The target was a DUF2185 domain-containing protein from Bacteroidota.

Target sequence: MTNRRNLKKLIFLILSIFGVFNSCQKTITKKFKESEKTVVFTTKFVVLENKEITSVYHYKEDNCWQFYSNDKFENYTEVAMLVGLGQIIKRDKTILEIADLPEGYFAFRKSKGEKWTIEKITD

Starting 68-residue minibinder: SEELRRLLRELEEKGIYVELWDGVDLDNEDDRANMIRALRIALRYADGDPLADRRVRHHQRYVERIAA

Predicted starting complex, target first:
């Protein structure tokens, strides 16, 4: 005879694990095809001022990944920083949500935790 | 390598910083090649590559769009 109290505890435990597992698996199912050692471009706003990443560009012409905050700048040289892709992921794991962003597209959001919108990069 | 050191010096002179991360092994040929390729791209941007200018203008238009 199955013990009803033990079965209820098992069902509750399974449901709790299933909920947590689904969340974690959804978060970690996407991976960049590039190694985390890949050098990527970002800005001093992101690295030195800890501004959140709100746009990500995957350029076709040179296969470059670039990660920006909402800060404006006139000259890239003045704000440019080169870092490892792994450091970007450590800084903000939600970047993995768009790890499959195709070349020639960019992804943007209002703030960390919001949904990404994906558009083709136009001149 | 001498190529890597040269590129880093040129970028430093232009104010572009490179932050090395754990696990980069500059004695590893693939890691070194990845670094050199990226530094060459950054140097082209710093030397006034029109592609870099267009990318900056695109980003500025996007920032203005989301501010509206």
């Amino acid at each position: 005879m199955t013990n009803r109290r033990n079965l209820k505890k098992l069902i509750f435990l399974i449901l709790s694990i299933f909920g947590v597992f689904n969340s974690c698996q959804k978060t970690i199912t996407k991976k960049f095809k590039e190694s985390e050692k890949t050098v990527v471009f970002t800005t001093k706003f992101v690295v030195l001022e800890n501004k959140e990443i709100t746009s990500v560009y995957h350029y076709k012409e040179d296969n470059c990944w670039q990660f920006y905050s909402n800060d404006k700048f006139e000259n890239y040289t003045e704000v440019a920083m080169l870092v490892g892709l792994g450091q970007i992921i450590k800084r903000d794991k939600t970047i993995l949500e768009i790890a499959d962003l195709p070349e020639g597209y960019f992804a943007f959001r209002k703030s960390k935790g919001e949904k990404w919108t994906i558009e083709k990069i136009t001149d | 390598s001498e190529e890597l050191r040269r590129l880093l010096r040129e970028l430093e002179e232009k104010g572009i910083y490179v932050e090395l991360w754990d696990g980069v092994d500059l004695d590893n040929e693939d890691d070194r090649a990845n670094m050199i390729r990226a530094l060459r791209i950054a140097l082209r941007y710093a030397d006034g590559d029109p592609l870099a200018d267009r990318r900056v203008r695109h980003h500025q238009r996007y920032v203005e769009r989301i501010a509206a």

The target's site combined hydrophobic strand residues (Val39, Phe41, Leu82), further aromatics (Tyr57, Phe73, Tyr76, Phe106) and scattered charges. The binder met it with a loop and its second and third helices. All structures and outcomes here were computed, with no experimental check. Each mutant was made from, and compared with, the best design so far, called the template.

## Mutant 1

Glu19Leu+Gly23Asp changed loop residues whose backbones hydrogen-bonded to target Leu82 and Lys37, respectively. The mutant ranked better and became the template. Both bonds survived, while the leucine reached target Val83 and the aspartate lay against Lys37. Either added contact may have helped.

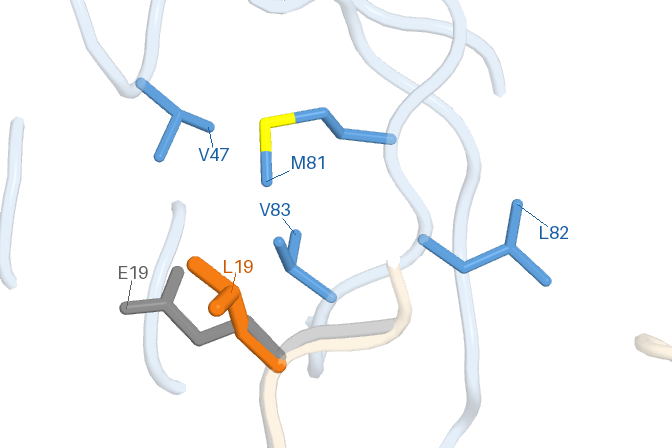
Glu19Leu (old side chain gray, new orange) near target Leu82 and Val83 (blue). Only one of the repeated predictions is pictured each time, with dashes for its possible hydrogen bonds; only those that persist from model to model count as bonds in the text.

## Mutant 2

In helix 3, Val56Tyr+Ile66Asn replaced a valine against target Phe73, Glu74 and Tyr76 and an isoleucine grazing Asn70 and Phe108. Predicted binding weakened. The tyrosine hydrogen-bonded to the target backbone but left Tyr76, and binder His59 lost its bonds to that backbone, suggesting crowding.

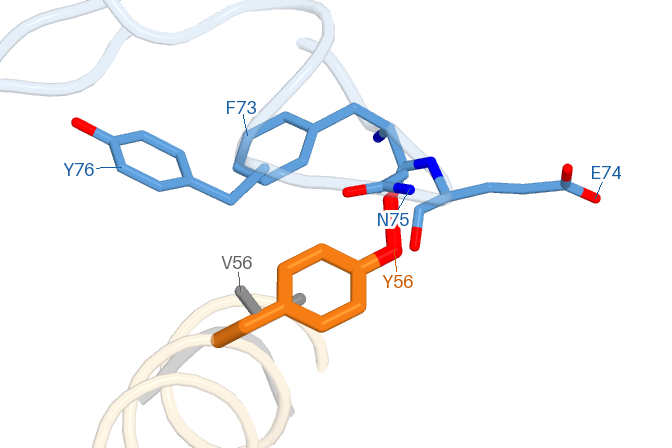
Val56Tyr near target Phe73, Glu74 and Tyr76.

## Mutant 3

Tyr45Asp+Ala46Leu altered helix 2, where the tyrosine touched target Phe41 and Tyr76 and hydrogen-bonded to Gln66, and the alanine skimmed Thr77. This ranked far worse. Although the leucine met Thr77, the aspartate made only faint contact, probably leaving the aromatic patch uncovered.

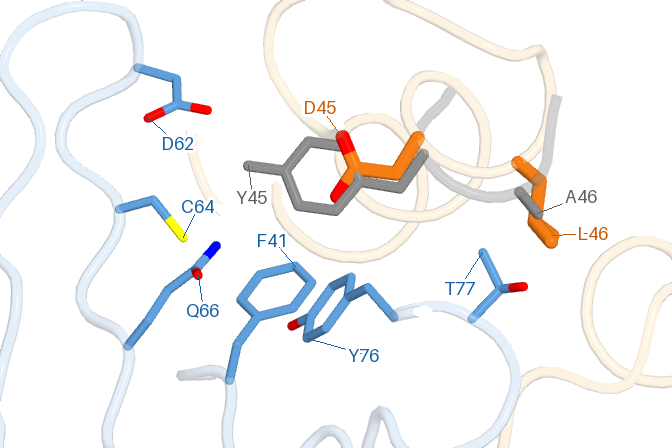
Tyr45Asp+Ala46Leu near target Phe41, Tyr76 and Thr77.

## Mutant 4

Asn34Ile+Arg61Thr replaced a helix 2 asparagine against target Thr38 and a helix 3 arginine brushing Thr122 and Asp123. The mutant was predicted to bind far more weakly. Neither new residue engaged firmly and hydrogen bonds disappeared elsewhere, though the contacts hardly explain so large a drop.

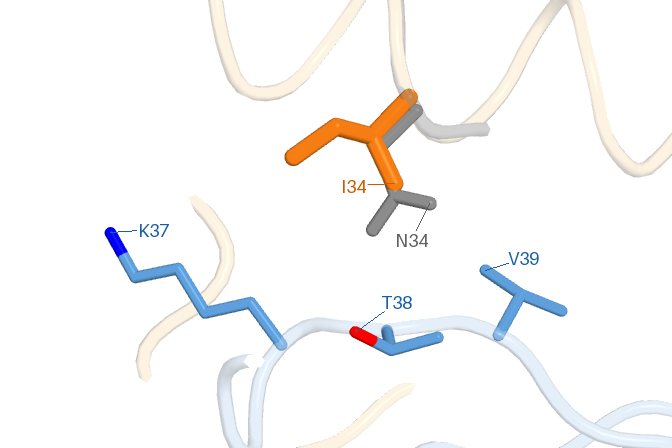
Asn34Ile near target Lys37, Thr38 and Val39.

## Mutant 5

Before Val18Trp+His58Thr, the loop valine rested on target Leu82, and the helix 3 histidine on Tyr57 and Phe106. The pair ranked worse. Only glancing contacts remained at both positions: perhaps tryptophan was too bulky and threonine too short.

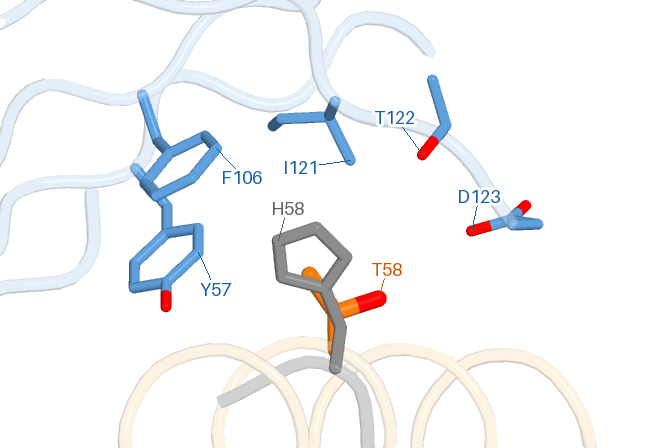
His58Thr near target Tyr57 and Phe106.

## Mutant 6

Ile16Arg+Arg61Met exchanged a loop isoleucine touching target Thr77 and Ala80, and the arginine near Thr122 and Asp123. The ranking fell. Binder Arg16 kept only Thr77, and the loop's backbone bonds to target Leu82 vanished, suggesting that the loop had been dislodged.

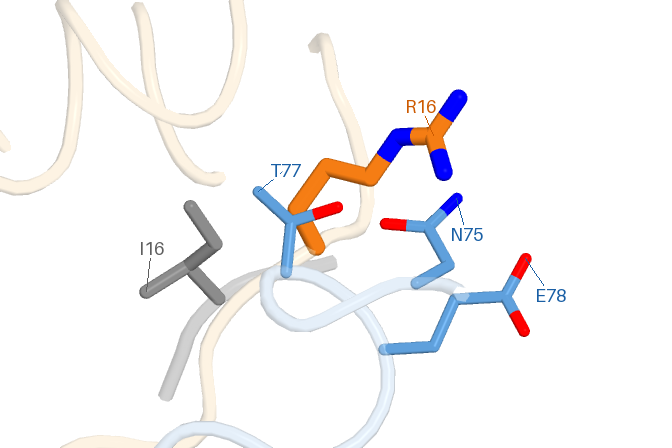
Ile16Arg near target Thr77.

## Mutant 7

Val56Ile+Glu64Gly changed the valine against target Phe73, Glu74 and Tyr76, and a helix 3 glutamate salt-bridged to Lys72. Modelled binding was weaker. The bridge and the Glu74 contact disappeared, as did hydrogen bonds from binder His59. Flexible glycine may also have loosened the helix.

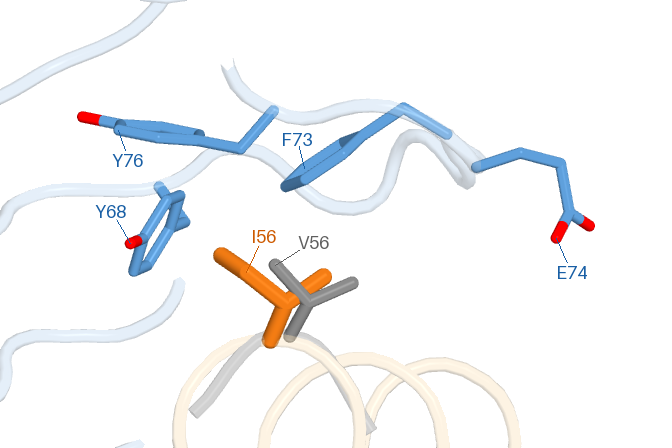
Val56Ile near target Phe73 and Tyr76.

## Mutant 8

Glu64Ala+Arg65Gly replaced the helix 3 salt-bridge partners of target Lys72 and Glu119. It ranked worse than the template. Neither small residue held a stable contact, so lost charge pairing was a plausible cause.

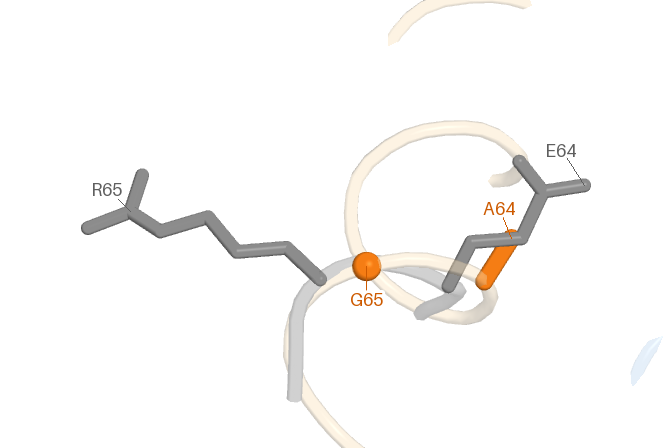
Glu64Ala+Arg65Gly, with no target residue close enough to draw.

## Mutant 9

Leu19Phe+Asp31Phe substituted the leucine on target Val83 and a helix 2 aspartate salt-bridged to Lys37. Weaker binding was predicted. Binder Phe19 shifted to target Met81, while binder Phe31 met Lys37 and Val39 without a bridge. Binder Trp21 lost those same partners, possibly displaced by the new ring.

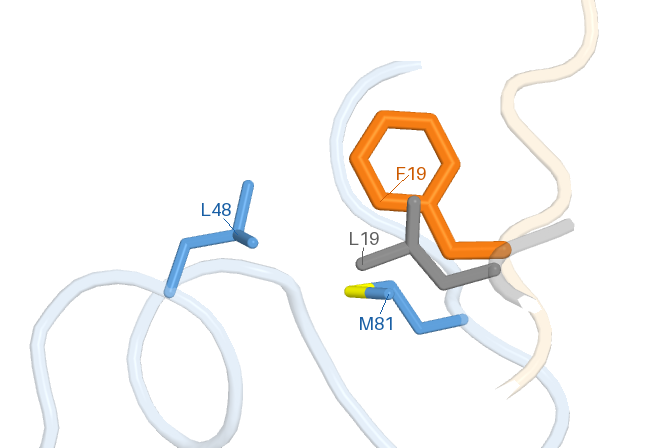
Leu19Phe near target Leu48 and Met81.

## Mutant 10

In the loop, Tyr17Val+Trp21Ile replaced a tyrosine against target Lys44 and Met81 and a tryptophan spanning Lys37, Val39, Val83, Gly84 and Gln87. The result ranked worse. Valine preserved the tyrosine's contacts, but isoleucine reached only Gly84 and Gln87, making the missing tryptophan ring the likelier cause.

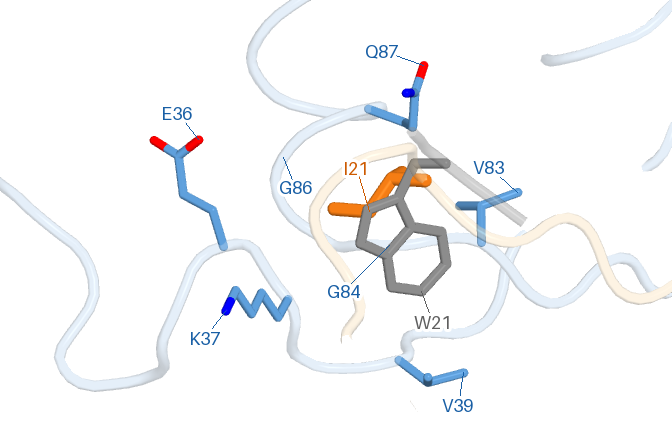
Trp21Ile near target Val39, Gly84 and Gln87.

## Mutant 11

Glu64Asp+Arg65Asn again changed the partners of target Lys72 and Glu119. Predicted affinity dropped. Aspartate kept its salt bridge, whereas the shorter, neutral asparagine lost Glu119. That loss may have mattered, along with hydrogen bonds lost by binder Asp23 and His59.

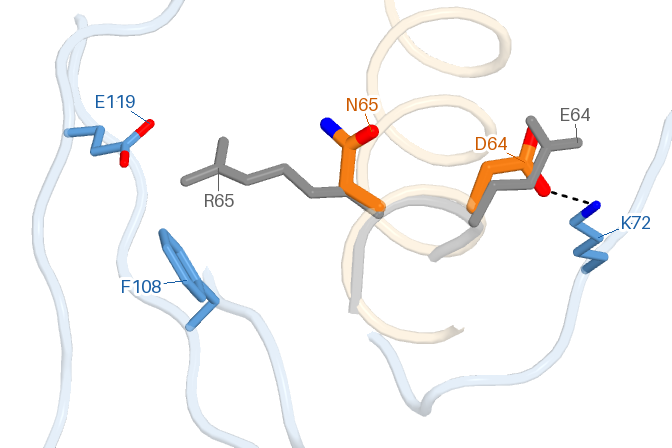
Glu64Asp+Arg65Asn near target Lys72 and Glu119.

## Mutant 12

Leu19Tyr+Val56Tyr put rings in place of the leucine on target Val83 and the valine on Phe73, Glu74 and Tyr76. The mutant ranked worse. Binder Tyr19 added target Met81, but binder Tyr56 retained only Phe73, again suggesting little room at position 56.

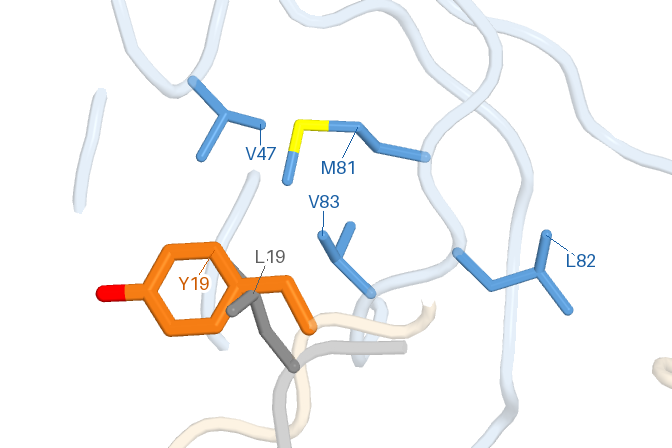
Leu19Tyr near target Met81 and Val83.

## Mutant 13

Ala42Phe+Ala46Leu enlarged helix 2 alanines, one against target Phe41 and Leu82, the other just reaching Thr77. It was predicted to bind more weakly. Neither found new partners, and binder His59 lost its bonds to the target backbone, as though the bulk had shifted the binder.

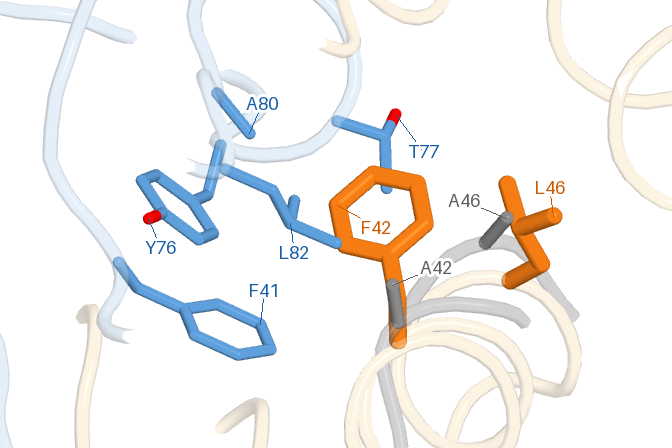
Ala42Phe+Ala46Leu near target Phe41, Thr77 and Leu82.

## Mutant 14

Tyr17Met+Ala38Ile changed the tyrosine against target Lys44 and Met81 and a helix 2 alanine on Val39. This ranked better, and both changes were carried forward. Methionine kept the tyrosine's contacts, while isoleucine extended to target Phe41. Fuller hydrophobic packing may have outweighed hydrogen bonds lost elsewhere.

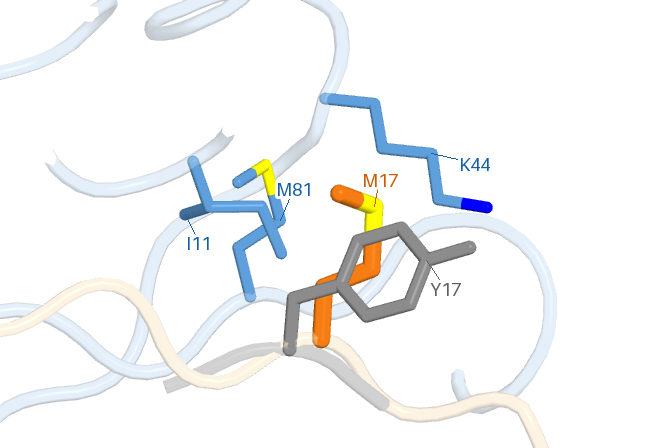
Tyr17Met near target Lys44 and Met81.

## Mutant 15

Leu20Ala+His58Phe replaced a loop leucine grazing target Val39 and Gln87, and the histidine, now hydrogen-bonded to the backbone of target Thr122. Predicted to bind more tightly, this became the template. Alanine made no lasting contact, but phenylalanine settled against target Tyr57, Phe106, Ile121 and Asp123. Its nonpolar ring probably suited this largely hydrophobic patch, although neither change was tested alone.

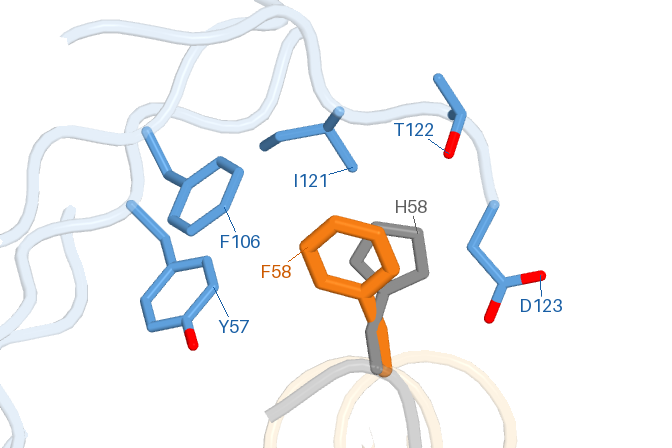
His58Phe near target Tyr57, Phe106 and Ile121.

## Mutant 16

Arg37Tyr+Leu51Glu changed a helix 2 arginine hydrogen-bonded to the backbone of target Asp62 and Asn63, and a helix 3 leucine skimming Asp62. The ranking hardly moved, and the template stayed. Tyrosine kept the Asp62 bond, while glutamate approached the like-charged target Glu61. Contacts gained by binder Asn34 and Ile41 may have offset any repulsion.

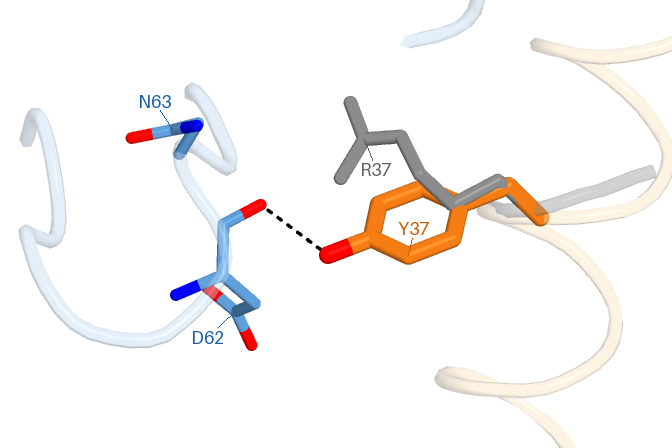
Arg37Tyr near target Asp62 and Asn63.

## Mutant 17

Asp31Gln+Met35Leu altered helix 2 residues resting on target Lys37 and Val39, respectively. Predicted binding was about the same, so neither change was kept. Both contacts persisted, suggesting that these positions tolerated similar side chains.

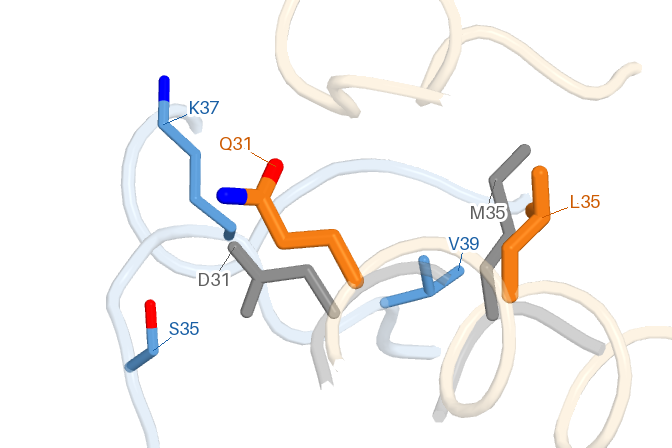
Asp31Gln+Met35Leu near target Lys37 and Val39.

## Mutant 18

Met17Ile+Arg54Glu replaced the methionine against target Lys44 and Met81 and a helix 3 arginine brushing Glu61 and Asp123. It ranked about level with the template, which was retained. Isoleucine preserved the contacts, including the backbone bond to target Leu82. Glutamate only grazed Asp123, perhaps too lightly for its charge to matter.

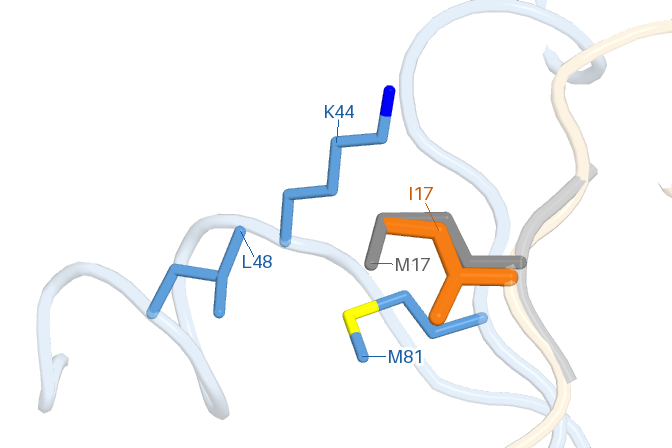
Met17Ile near target Lys44 and Met81.

## Mutant 19

In helix 3, Gln60Phe+Tyr62Thr changed a glutamine bonded to the backbone of target Phe73 and a tyrosine against Ser55, Phe106 and Phe108. The ranking was essentially unchanged, and the template stood. Phenylalanine lay against target Lys72 and Phe73, while threonine left Ser55 but hydrogen-bonded to Tyr57. These trades apparently balanced.

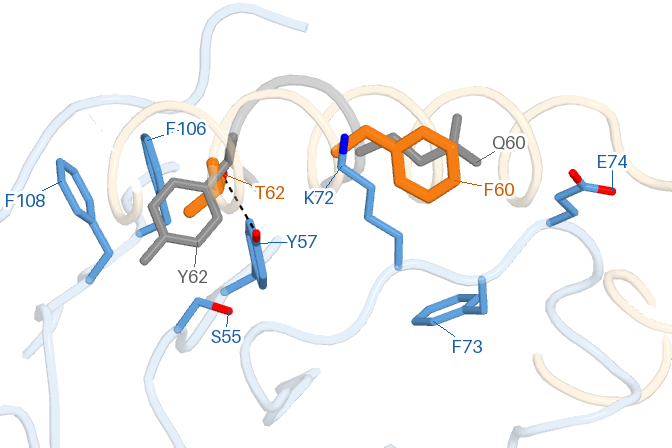
Gln60Phe+Tyr62Thr near target Tyr57, Phe73 and Phe106.

## The final design

Mutant 15 was the best overall, carrying Tyr17Met+Glu19Leu+Leu20Ala+Gly23Asp+Ala38Ile+His58Phe. It ranked far better than the start, with a confidently predicted interface.

Final sequence: SEELRRLLRELEEKGIMVLAWDDVDLDNEDDRANMIRILRIALRYADGDPLADRRVRFHQRYVERIAA

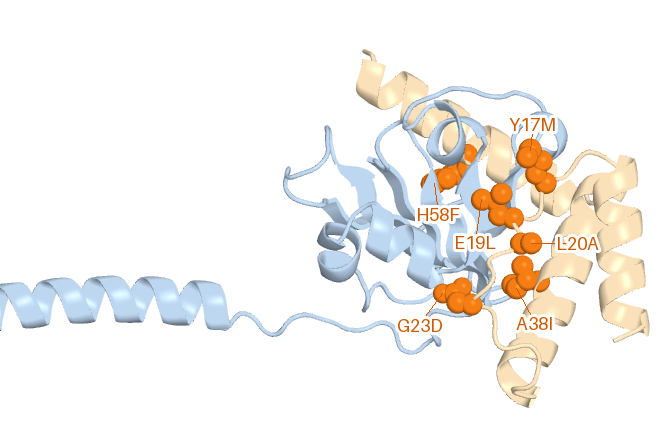
The final complex, with the target pale blue, the binder pale orange and changed side chains as orange spheres.

The predictions favored a binder loop whose backbone at 17 and 19 paired with target Leu82, with leucine at 19 covering target Val83 and a broad tryptophan at 21. Position 17 accepted methionine or isoleucine. In helix 2, they favored isoleucine at 38, a small alanine at 42 and tyrosine at 45, all gathered around target Phe41.

In helix 3, the preferred pattern was a compact valine at 56, phenylalanine at 58 against target Tyr57 and Phe106, and a hydrogen-bonding histidine at 59. Glutamate at 64 and arginine at 65 complemented target Lys72 and Glu119.

The predictions disfavored extra bulk at binder positions 18, 42 and 56, aromatic rings at 19, charge at 16 or 45, loss of the salt bridges at 64 and 65, and Asn34Ile+Arg61Thr. Because changes always came in pairs, each single-position preference remains an inference.